# Side-chain changes in a minibinder for a Pseudomonas LTXXQ domain protein

The target is an LTXXQ domain protein from Pseudomonas, possibly a single domain of it.

Target sequence: MRKILTAALLTLTLPTLAMAMPENGMRHGGEHAGGHHSRMLEHLDLSKEQHREIRKLMGEQMKSRHEITQRYLEKLPAAERKAMQDELKAARDKQHSAIRALLKPEQQKAFDEQLKKMQERHAERKAFKAWQAEQASKAE

Starting binder sequence: SDDDIDEIIDEFMYNLDFMIFVLRILIKDSSNGEELIKELDKLQAELDEPQSDDEDALEKLAELYQSIQEVAEKVLALLEKSGDPNAEEIISLF

Backbone model:
Amino acid sequence: MRKILTAALLTLTLPTLAMAMPENGMRHGGEHAGGHHSRMLEHLDLSKEQHREIRKLMGEQMKSRHEITQRYLEKLPAAERKAMQDELKAARDKQHSAIRALLKPEQQKAFDEQLKKMQERHAERKAFKAWQAEQASKAE
Amino acid sequence: SDDDIDEIIDEFMYNLDFMIFVLRILIKDSSNGEELIKELDKLQAELDEPQSDDEDALEKLAELYQSIQEVAEKVLALLEKSGDPNAEEIISLF
Repeated sequence: MRKILTAALLTLTLPTLAMAMPENGMRHGGEHAGGHHSRMLEHLDLSKEQHREIRKLMGEQMKSRHEITQRYLEKLPAAERKAMQDELKAARDKQHSAIRALLKPEQQKAFDEQLKKMQERHAERKAFKAWQAEQASKAE
Repeated sequence: SDDDIDEIIDEFMYNLDFMIFVLRILIKDSSNGEELIKELDKLQAELDEPQSDDEDALEKLAELYQSIQEVAEKVLALLEKSGDPNAEEIISLF
């Protein structure tokens, strides 16, 4: 579920501009499906102010979608929220296992060693952010 | 709430880091992968930059996601030339 919420955030990250323009990256070599949002903005000759306004609206959309989703999820009992979090973790583990199974044996070894390092780096980053927030609170 | 936004940002960053990590593994021993490794190094550096606020962070991460997908398409093209039968399925699981 957490990956699904993250995927929903990714797939629901507008821009409205993508809806106004047809996607053609699958048929032509000059355009790619994964990059059409950036290319649309690049071709519009937007001013500095327009770029700032579009960025602000995109951020507001992401926050609004997140807040609406969380408001409804908060109505769940604590046990169901925990079960949802457990399912999200299991889905991530399943995805990691599925990808690992498609790798060559030497790549699987690198996957196992480097995945642990990547996860440790993320844990350290998260801990450092929490430490910084606590230090800023004490300075006040 | 602020705690929920920080968690979404952390989850998003984890997923992008994992995508870059898998792409590196896929092209690690490829003789034609050096330019793609440089592109991945640039995206990793952008991911590792400190974030200034939540709206900027989410927008930057969405742009990084799109850039990583573009590199993934290049990795797929490289590996299809070398006959890797699983590359498309691996990338589809992102």

All structures and binding effects described here are computed predictions, and experiments might show otherwise.

1. The first variant makes Ile8Tyr and Asp10Glu in helix 1 of the starting binder, the initial baseline. Ile8 rests against target His66, and Asp10 forms a salt bridge with target Lys129. The calculation favors the pair, which becomes the baseline. In a shifted pose, Tyr8 touches target Leu14 as well as His66, while Glu10 hydrogen-bonds to target His122 and pairs with Arg125. The longer reach of either side chain may help, but their contributions cannot be separated.

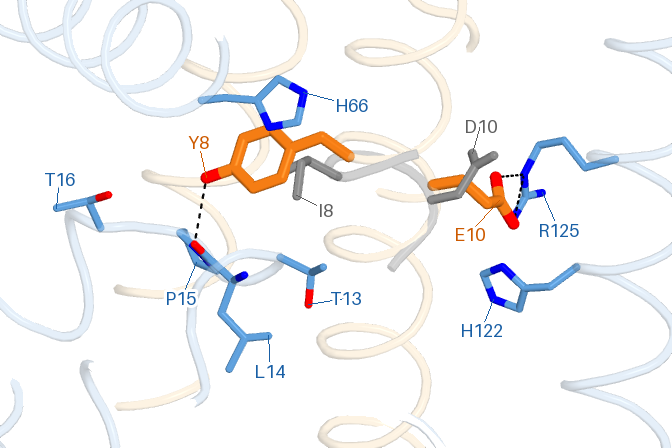
Ile8Tyr and Asp10Glu near target Leu14, His66, His122 and Arg125, with old side chains gray, new ones orange and target residues blue. Here and below, any dashes link polar atoms that lie close in one sampled model; a bond that most other predictions lack is treated as absent in the text.

2. Phe12Tyr alters a helix 1 residue lying against target Pro15 and Met62, and Ala62Ser alters a helix 3 residue touching target Leu17 and Met62. Predicted binding is essentially unchanged, so the baseline stays. Tyr12 only grazes target Met19 and Met62, while Ser62 keeps its contact with Met62. The added hydroxyls appear to find no partner on this nonpolar patch.

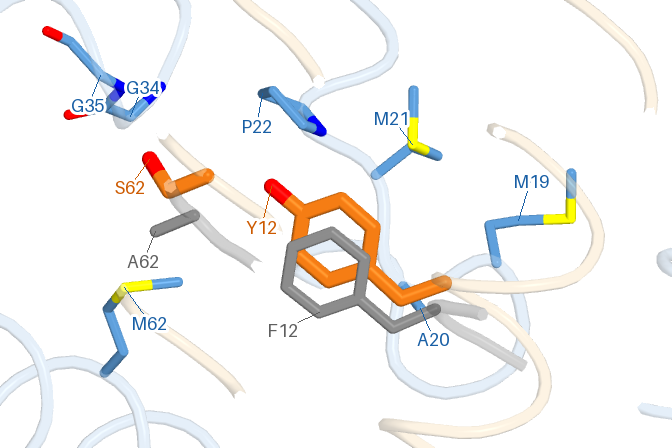
Phe12Tyr and Ala62Ser near target Met19 and Met62.

3. Asn15Met replaces a helix 1 residue hydrogen-bonded to target Arg92, and Tyr65Trp enlarges a helix 3 residue with no stable contact. The calculation shows no clear preference, and neither is kept. The pose moves, placing Met15 against target Leu14 and Trp65 against target Leu14 and Pro15. Either the new packing offsets the lost hydrogen bond, or neither matters much.

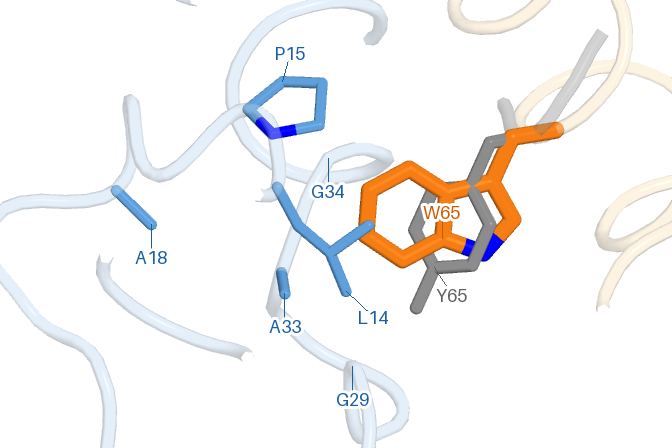
Tyr65Trp near target Leu14 and Pro15.

4. Asn15Lys removes the same bond to target Arg92 and comes with Ala62Ile, at the small residue beside target Leu17 and Met62. This variant is predicted to bind more tightly and becomes the baseline. Lys15 has no lasting contact, whereas Ile62 lies against target Arg55, Met58 and Met62. Binder Tyr8 also reaches target Met62, and binder Leu58 meets target Gly59. Fuller hydrophobic packing along this target helix is a plausible cause, though Ile62 is not tested alone.

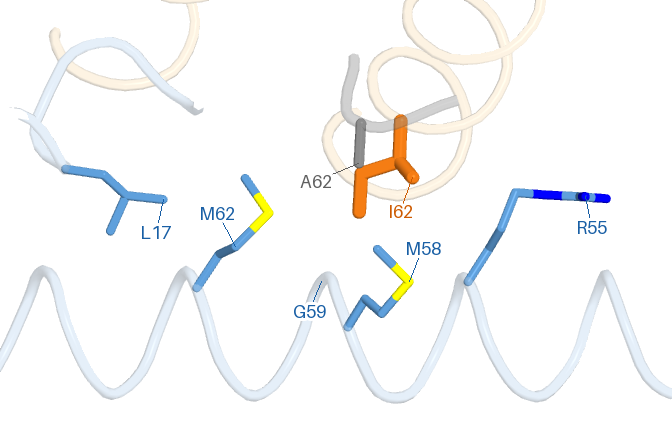
Ala62Ile near target Arg55, Met58 and Met62.

5. Asp2Asn changes a residue with no steady partner, while Gln66Glu puts a charge on a helix 3 residue that brushes target Arg55. The predicted stability of the complex hardly moves, and the baseline is retained. Asn2 stays free, Glu66 forms a salt bridge with Arg55, and binder Phe12 leaves target Pro15. The new ion pair may add little because binder Glu63 already pairs with that arginine in the baseline.

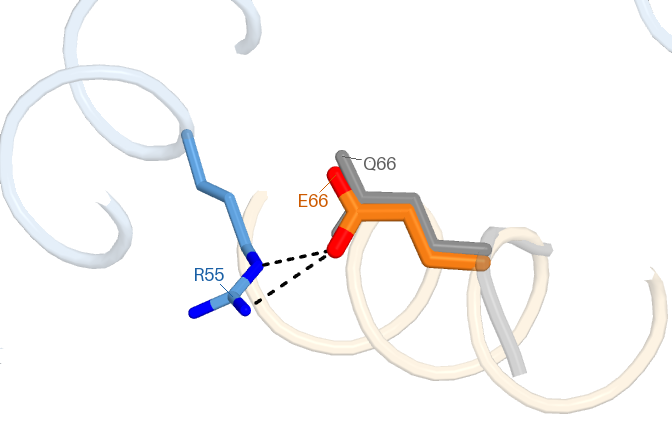
Gln66Glu beside target Arg55.

6. Glu7Gln neutralizes a helix 1 residue in marginal contact with target Lys126, and Ser92Asn changes a helix 4 residue with no regular partner. The variant is neither favored nor disfavored by the calculation and is set aside. Neither new side chain holds on to the target, suggesting that these peripheral sites tolerate mild polar exchanges.

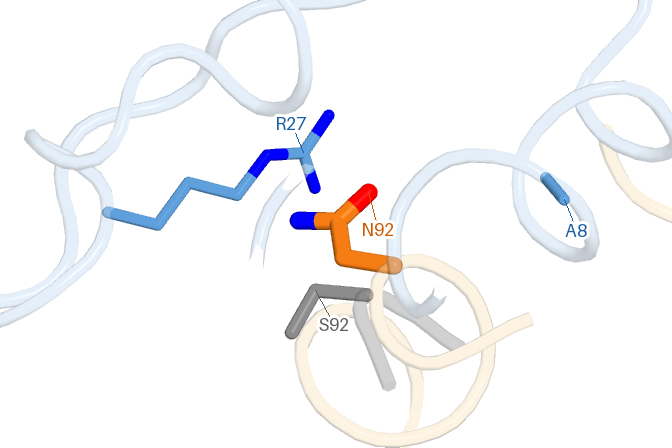
Ser92Asn with target Ala8 and Arg27.

7. Val22Leu enlarges a helix 1 residue that sits on target Ile99, and Leu76Ile changes a helix 3 residue away from the interface. Together they are predicted to destabilize the complex and are rejected. Leu22 still meets Ile99, but binder Ile25 loses target Ala110 and binder Leu93 loses target Ala98. The larger leucine may prise apart a snug region, or Ile76 may disturb the binder's own packing.

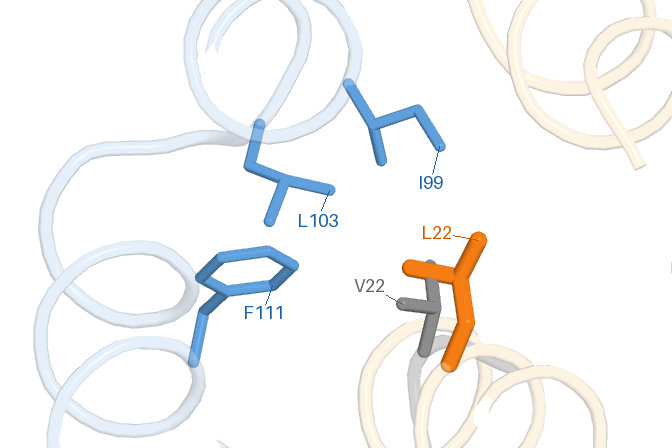
Val22Leu among target Ile99, Leu103 and Phe111.

8. Met13Ile replaces a helix 1 residue resting on target Arg125, and Gln69Asn shortens a helix 3 residue with no settled contact. The baseline stands, as predicted binding is about the same. Ile13 only skims target His122 and Arg125, and Asn69 remains unengaged. Binder Glu59 gains a salt bridge to target Arg52. The methionine's packing seems to be dispensable.

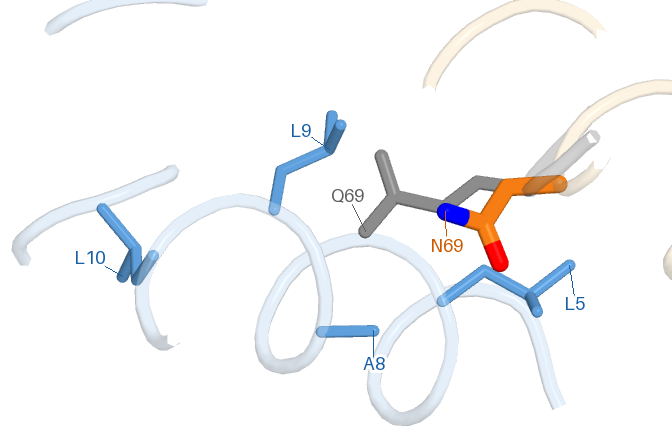
Gln69Asn with target Leu5, Ala8, Leu9 and Leu10.

9. Ile25Tyr alters a helix 1 residue nestled against target Gln107, Ala110 and Phe111, while Gln66Asp alters the light contact with target Arg55. The calculation strongly disfavors this variant, and it is dropped. Tyr25 touches target Leu103, Ala110 and Phe111 and hydrogen-bonds to the Gln107 backbone, while Asp66 makes only glancing contacts. The pose shifts, however, separating binder Phe18 from target Phe111 and binder Glu10 from target Arg125. The bulky ring may displace helix 1, although the aspartate could share responsibility.

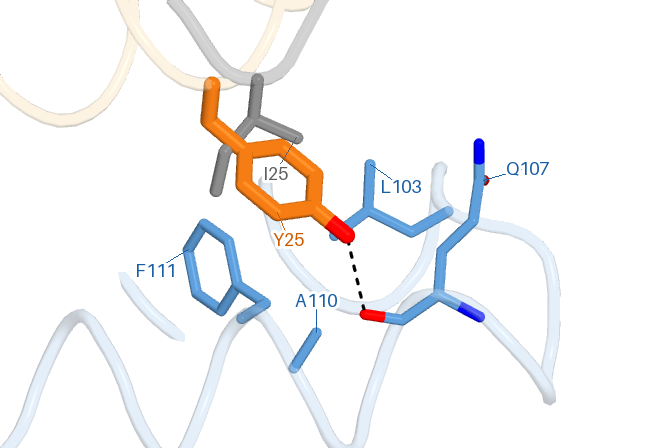
Ile25Tyr among target Leu103, Gln107, Ala110 and Phe111.

10. Asp4Lys reverses the charge of a helix 1 residue that lies near target Glu74 and shares a backbone-mediated hydrogen bond with target His66. Its partner, Lys15Phe, replaces an unengaged side chain. The variant is predicted to bind more weakly and is not kept. Lys4 merely grazes target Arg81, and Phe15 target Thr13. In the altered pose, binder Tyr8 and Phe12 both leave target Met62, a loss that may outweigh any relief of charge repulsion.

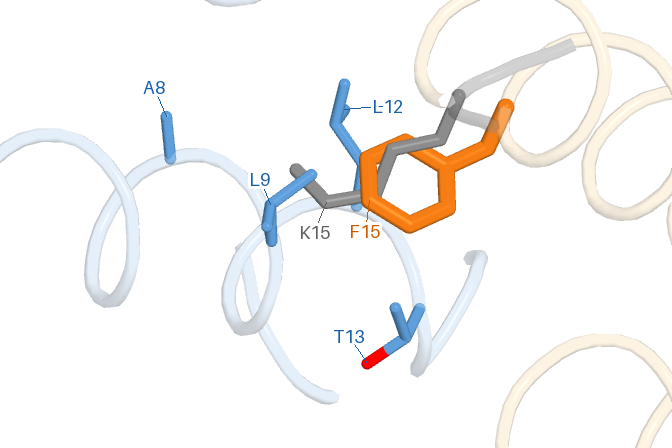
Lys15Phe near target Leu12 and Thr13.

11. Ile5Leu and Phe21Met both lie in helix 1, where Ile5 touches target Lys63 and His66, and Phe21 touches target Phe111, Gln114 and Leu115. The calculation finds little difference, leaving the baseline in place. Leu5 retains only Lys63, but Met21 keeps the phenylalanine's partners. Position 21 therefore seems to need hydrophobic bulk more than an aromatic ring.

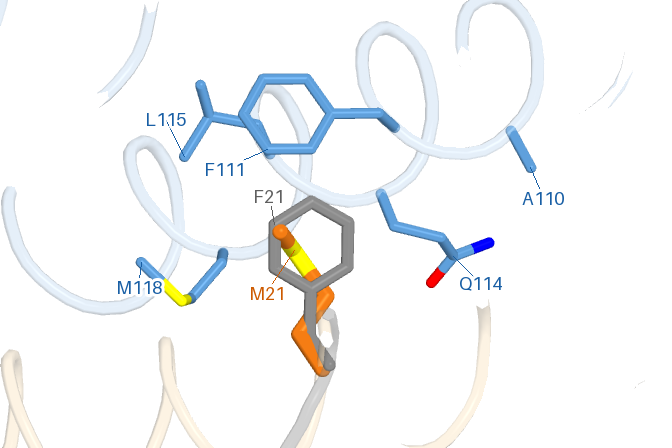
Phe21Met against target Phe111, Gln114 and Leu115.

12. Glu11Asp shortens the helix 1 acid paired with target Arg92, and Met13Lys puts a positive charge at the residue resting on target Arg125. No appreciable change in binding is predicted, and the pair is not adopted. Asp11 instead hydrogen-bonds to target His122 and pairs with Lys126, while Lys13 has no stable contact. This basic surface apparently offers an acid alternative partners.

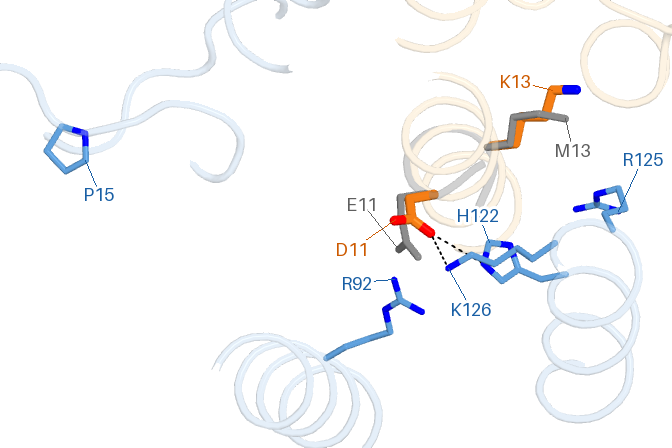
Glu11Asp and Met13Lys near target Arg92, His122, Arg125 and Lys126.

13. Tyr8Leu removes the ring lying on target Met62 and His66, and Gln69Gly removes an unengaged side chain. The complex is predicted to be about as stable as the baseline, which remains. Despite a change of pose, Leu8 keeps both partners, and Gly69 just brushes target Met21. An aliphatic side chain thus appears adequate at position 8.

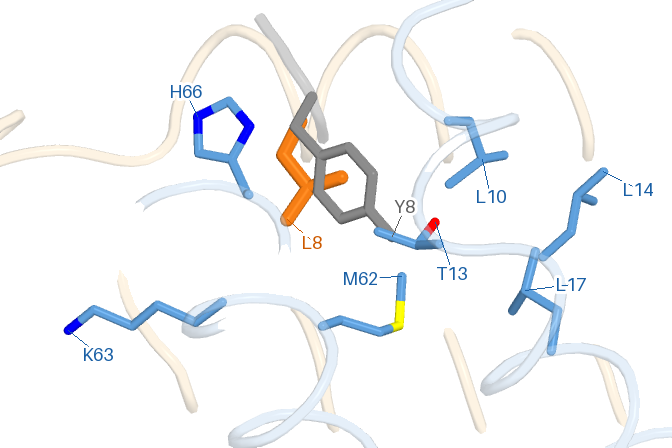
Tyr8Leu near target Met62 and His66.

14. Glu10Trp replaces the acid that engages target His122 and Arg125, while Phe94His changes the binder's last residue, in light contact with target Gln95 and Ile99. The pair is predicted to destabilize the complex greatly and is discarded. Trp10 spreads over target His122, Arg125, Lys126 and Lys129, but the salt bridge is gone and His94 disengages. The pose shifts, and binder Asp17 loses its hydrogen bond to target His122. Extra packing may be a poor substitute for charge complementarity, though losing Phe94 could also matter.

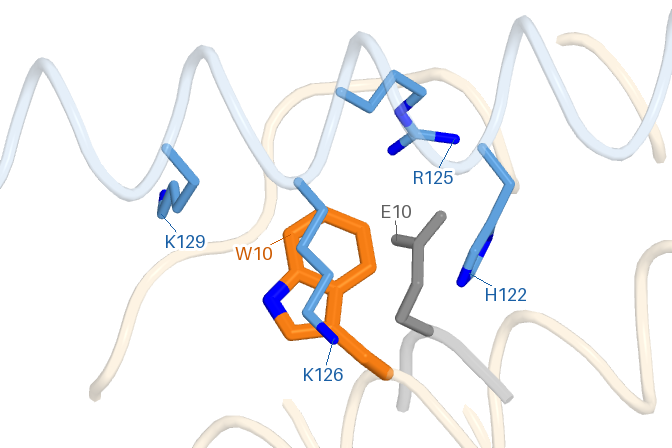
Glu10Trp near target His122, Arg125, Lys126 and Lys129.

15. Glu7Ile changes the acid grazing target Lys126, and Phe12Ile removes the ring on target Pro15 and Met62. Weaker binding is predicted, so the baseline is unchanged. The binder repositions, with Ile7 against target Met84 and Gln85 and Ile12 out of steady contact, and binder Glu10 no longer lies along target Arg125. A hydrophobic residue at position 7 may encourage a poorer arrangement, and the lost ring may contribute.

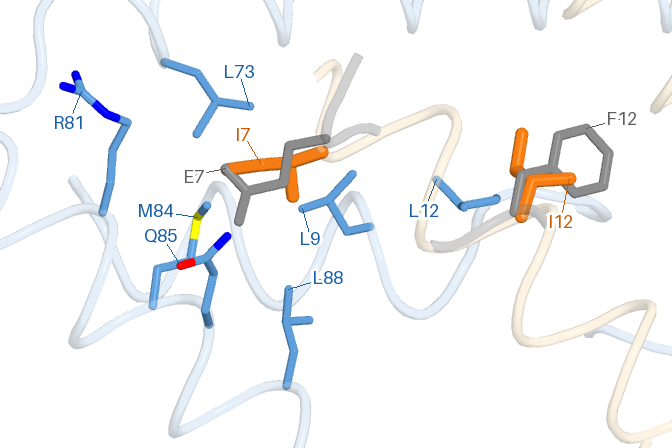
Glu7Ile and Phe12Ile with target Met84 and Gln85, the old binder superposed on the new pose.

16. Ser92Val and Phe94Val alter the binder's C-terminal end, where Ser92 has no steady partner and Phe94 skims target Gln95 and Ile99. This variant is disfavored by the calculation and is not carried forward. Val92 brushes target Ala18, and Val94 keeps the same faint contacts. The pose changes, and binder Tyr8 and Phe12 lose target Met62. The local contacts do not explain this distant effect.

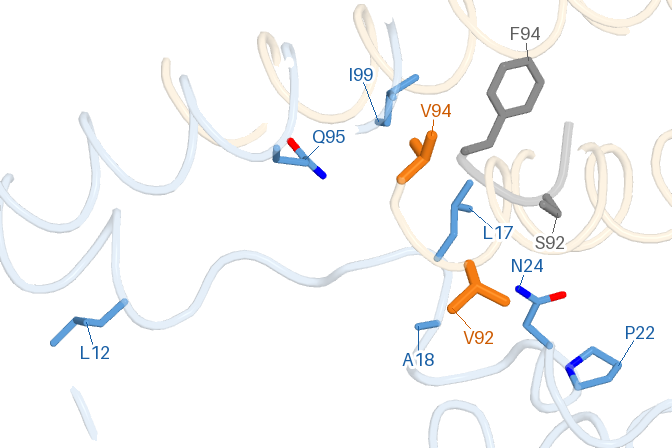
Ser92Val and Phe94Val with target Ala18, Gln95 and Ile99.

17. Glu10Asp restores the original acid at the site contacting target His122 and Arg125, while Ala72Glu adds a charge at an unengaged helix 3 position. Predicted binding stays level, and the baseline is kept. In a shifted pose, Asp10 returns to target Lys129 and Glu72 pairs with target Arg27. Either acid may suffice at position 10, unless the new salt bridge masks a loss.

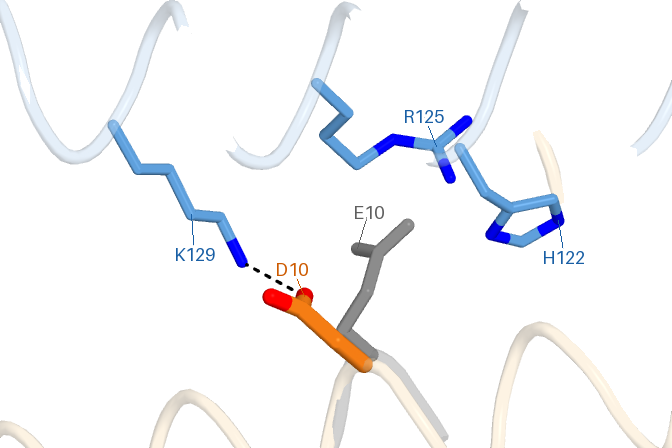
Glu10Asp near target His122, Arg125 and Lys129.

18. Lys15Tyr replaces the unengaged lysine, and Asp17Glu lengthens a helix 1 acid that touches target Met118, pairs with Arg121 and hydrogen-bonds to His122. The calculation disfavors the combination, and it is left behind. Tyr15 meets target Leu10, while Glu17 exchanges the His122 bond for a salt bridge to Arg125. As the pose moves, binder Tyr14 loses its hydrogen bond to target His96. The longer acid may upset this polar network, although both variants with a ring at position 15 also fare worse.

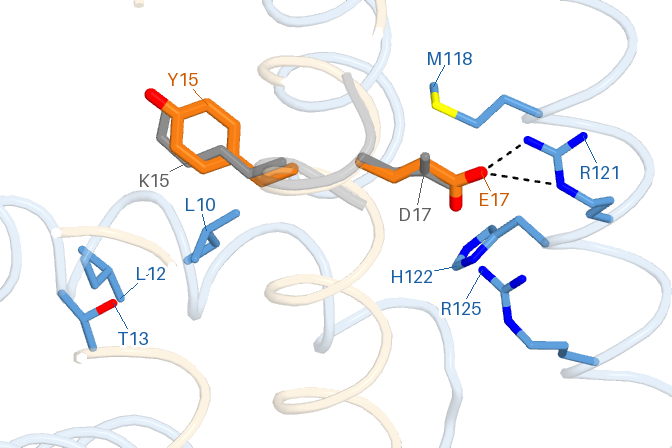
Lys15Tyr and Asp17Glu with target Leu10, Met118, Arg121, His122 and Arg125.

19. Glu7Leu and Tyr65His replace residues that only graze target Lys126 and Leu12, respectively. The variant is predicted to bind more weakly, and the baseline holds. In a new pose, Leu7 lies against target Arg81 and Gln85, and His65 against target Pro15. Binder Tyr8 leaves target Met62, and binder Glu55 loses its salt bridge to target Lys63. The resemblance to variant 15 suggests that a hydrophobic position 7 promotes a less favorable fit, though neither variant isolates it.

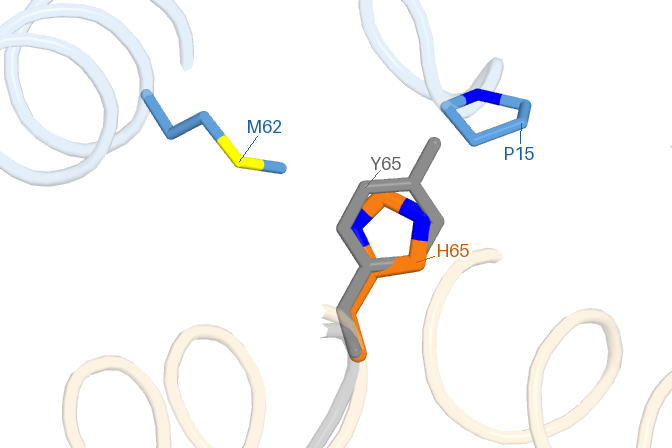
Tyr65His with target Pro15 and Met62, the old binder superposed on the new pose.

The best design overall is variant 4, carrying Ile8Tyr, Asp10Glu, Asn15Lys and Ala62Ile. It is predicted to bind much more tightly than the starting design, and its interface is modelled with confidence.

Final binder sequence: SDDDIDEYIEEFMYKLDFMIFVLRILIKDSSNGEELIKELDKLQAELDEPQSDDEDALEKLIELYQSIQEVAEKVLALLEKSGDPNAEEIISLF

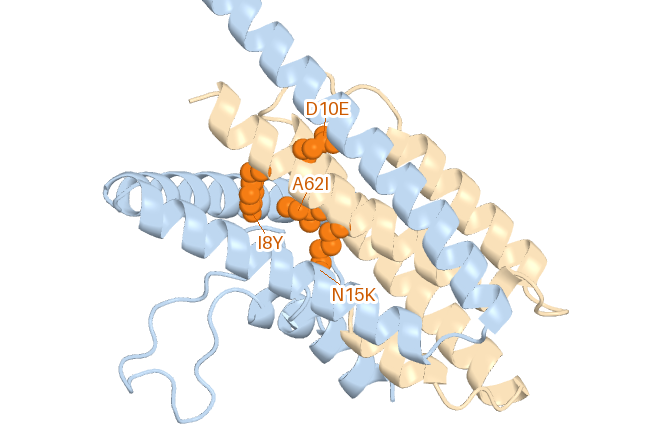
The final complex, with the target pale blue, the binder pale orange and side chains that differ from the start shown as orange spheres.

The predictions favor a binder whose first helix lays a hydrophobic face across target Ile99, Phe111, Leu115 and Met118. Binder Phe18, Phe21, Val22 and Ile25 form that face, with methionine tolerated at 21. Beside them, binder Tyr14 hydrogen-bonds to target His96 and Gln119, and Ile90 and Leu93 of helix 4 cover target Ala98, Ile99 and Leu102. Positions 14, 18, 90 and 93 are never varied, so their importance is inferred from contacts alone.

The calculations also favor nonpolar packing around target Met58, Met62 and His66, supplied by tyrosine or leucine at binder position 8, an aromatic residue at 12 and isoleucine at 62. Acids at binder positions 10, 11 and 17 complement the target's basic surface around Arg92, Arg121 and Arg125. Either acid appears acceptable at 10 and 11, while aspartate is the safer choice at 17.

The disfavored variants suggest avoiding larger side chains at binder positions 22 and 25, aromatic ones at 10 and 15, hydrophobic ones at 7, and replacement of Phe94. Since every mutation is tested with a partner, each caution is provisional. Added peripheral salt bridges bring no clear predicted gain, and new contacts tend to be disfavored when they come with a shifted pose that gives up established ones.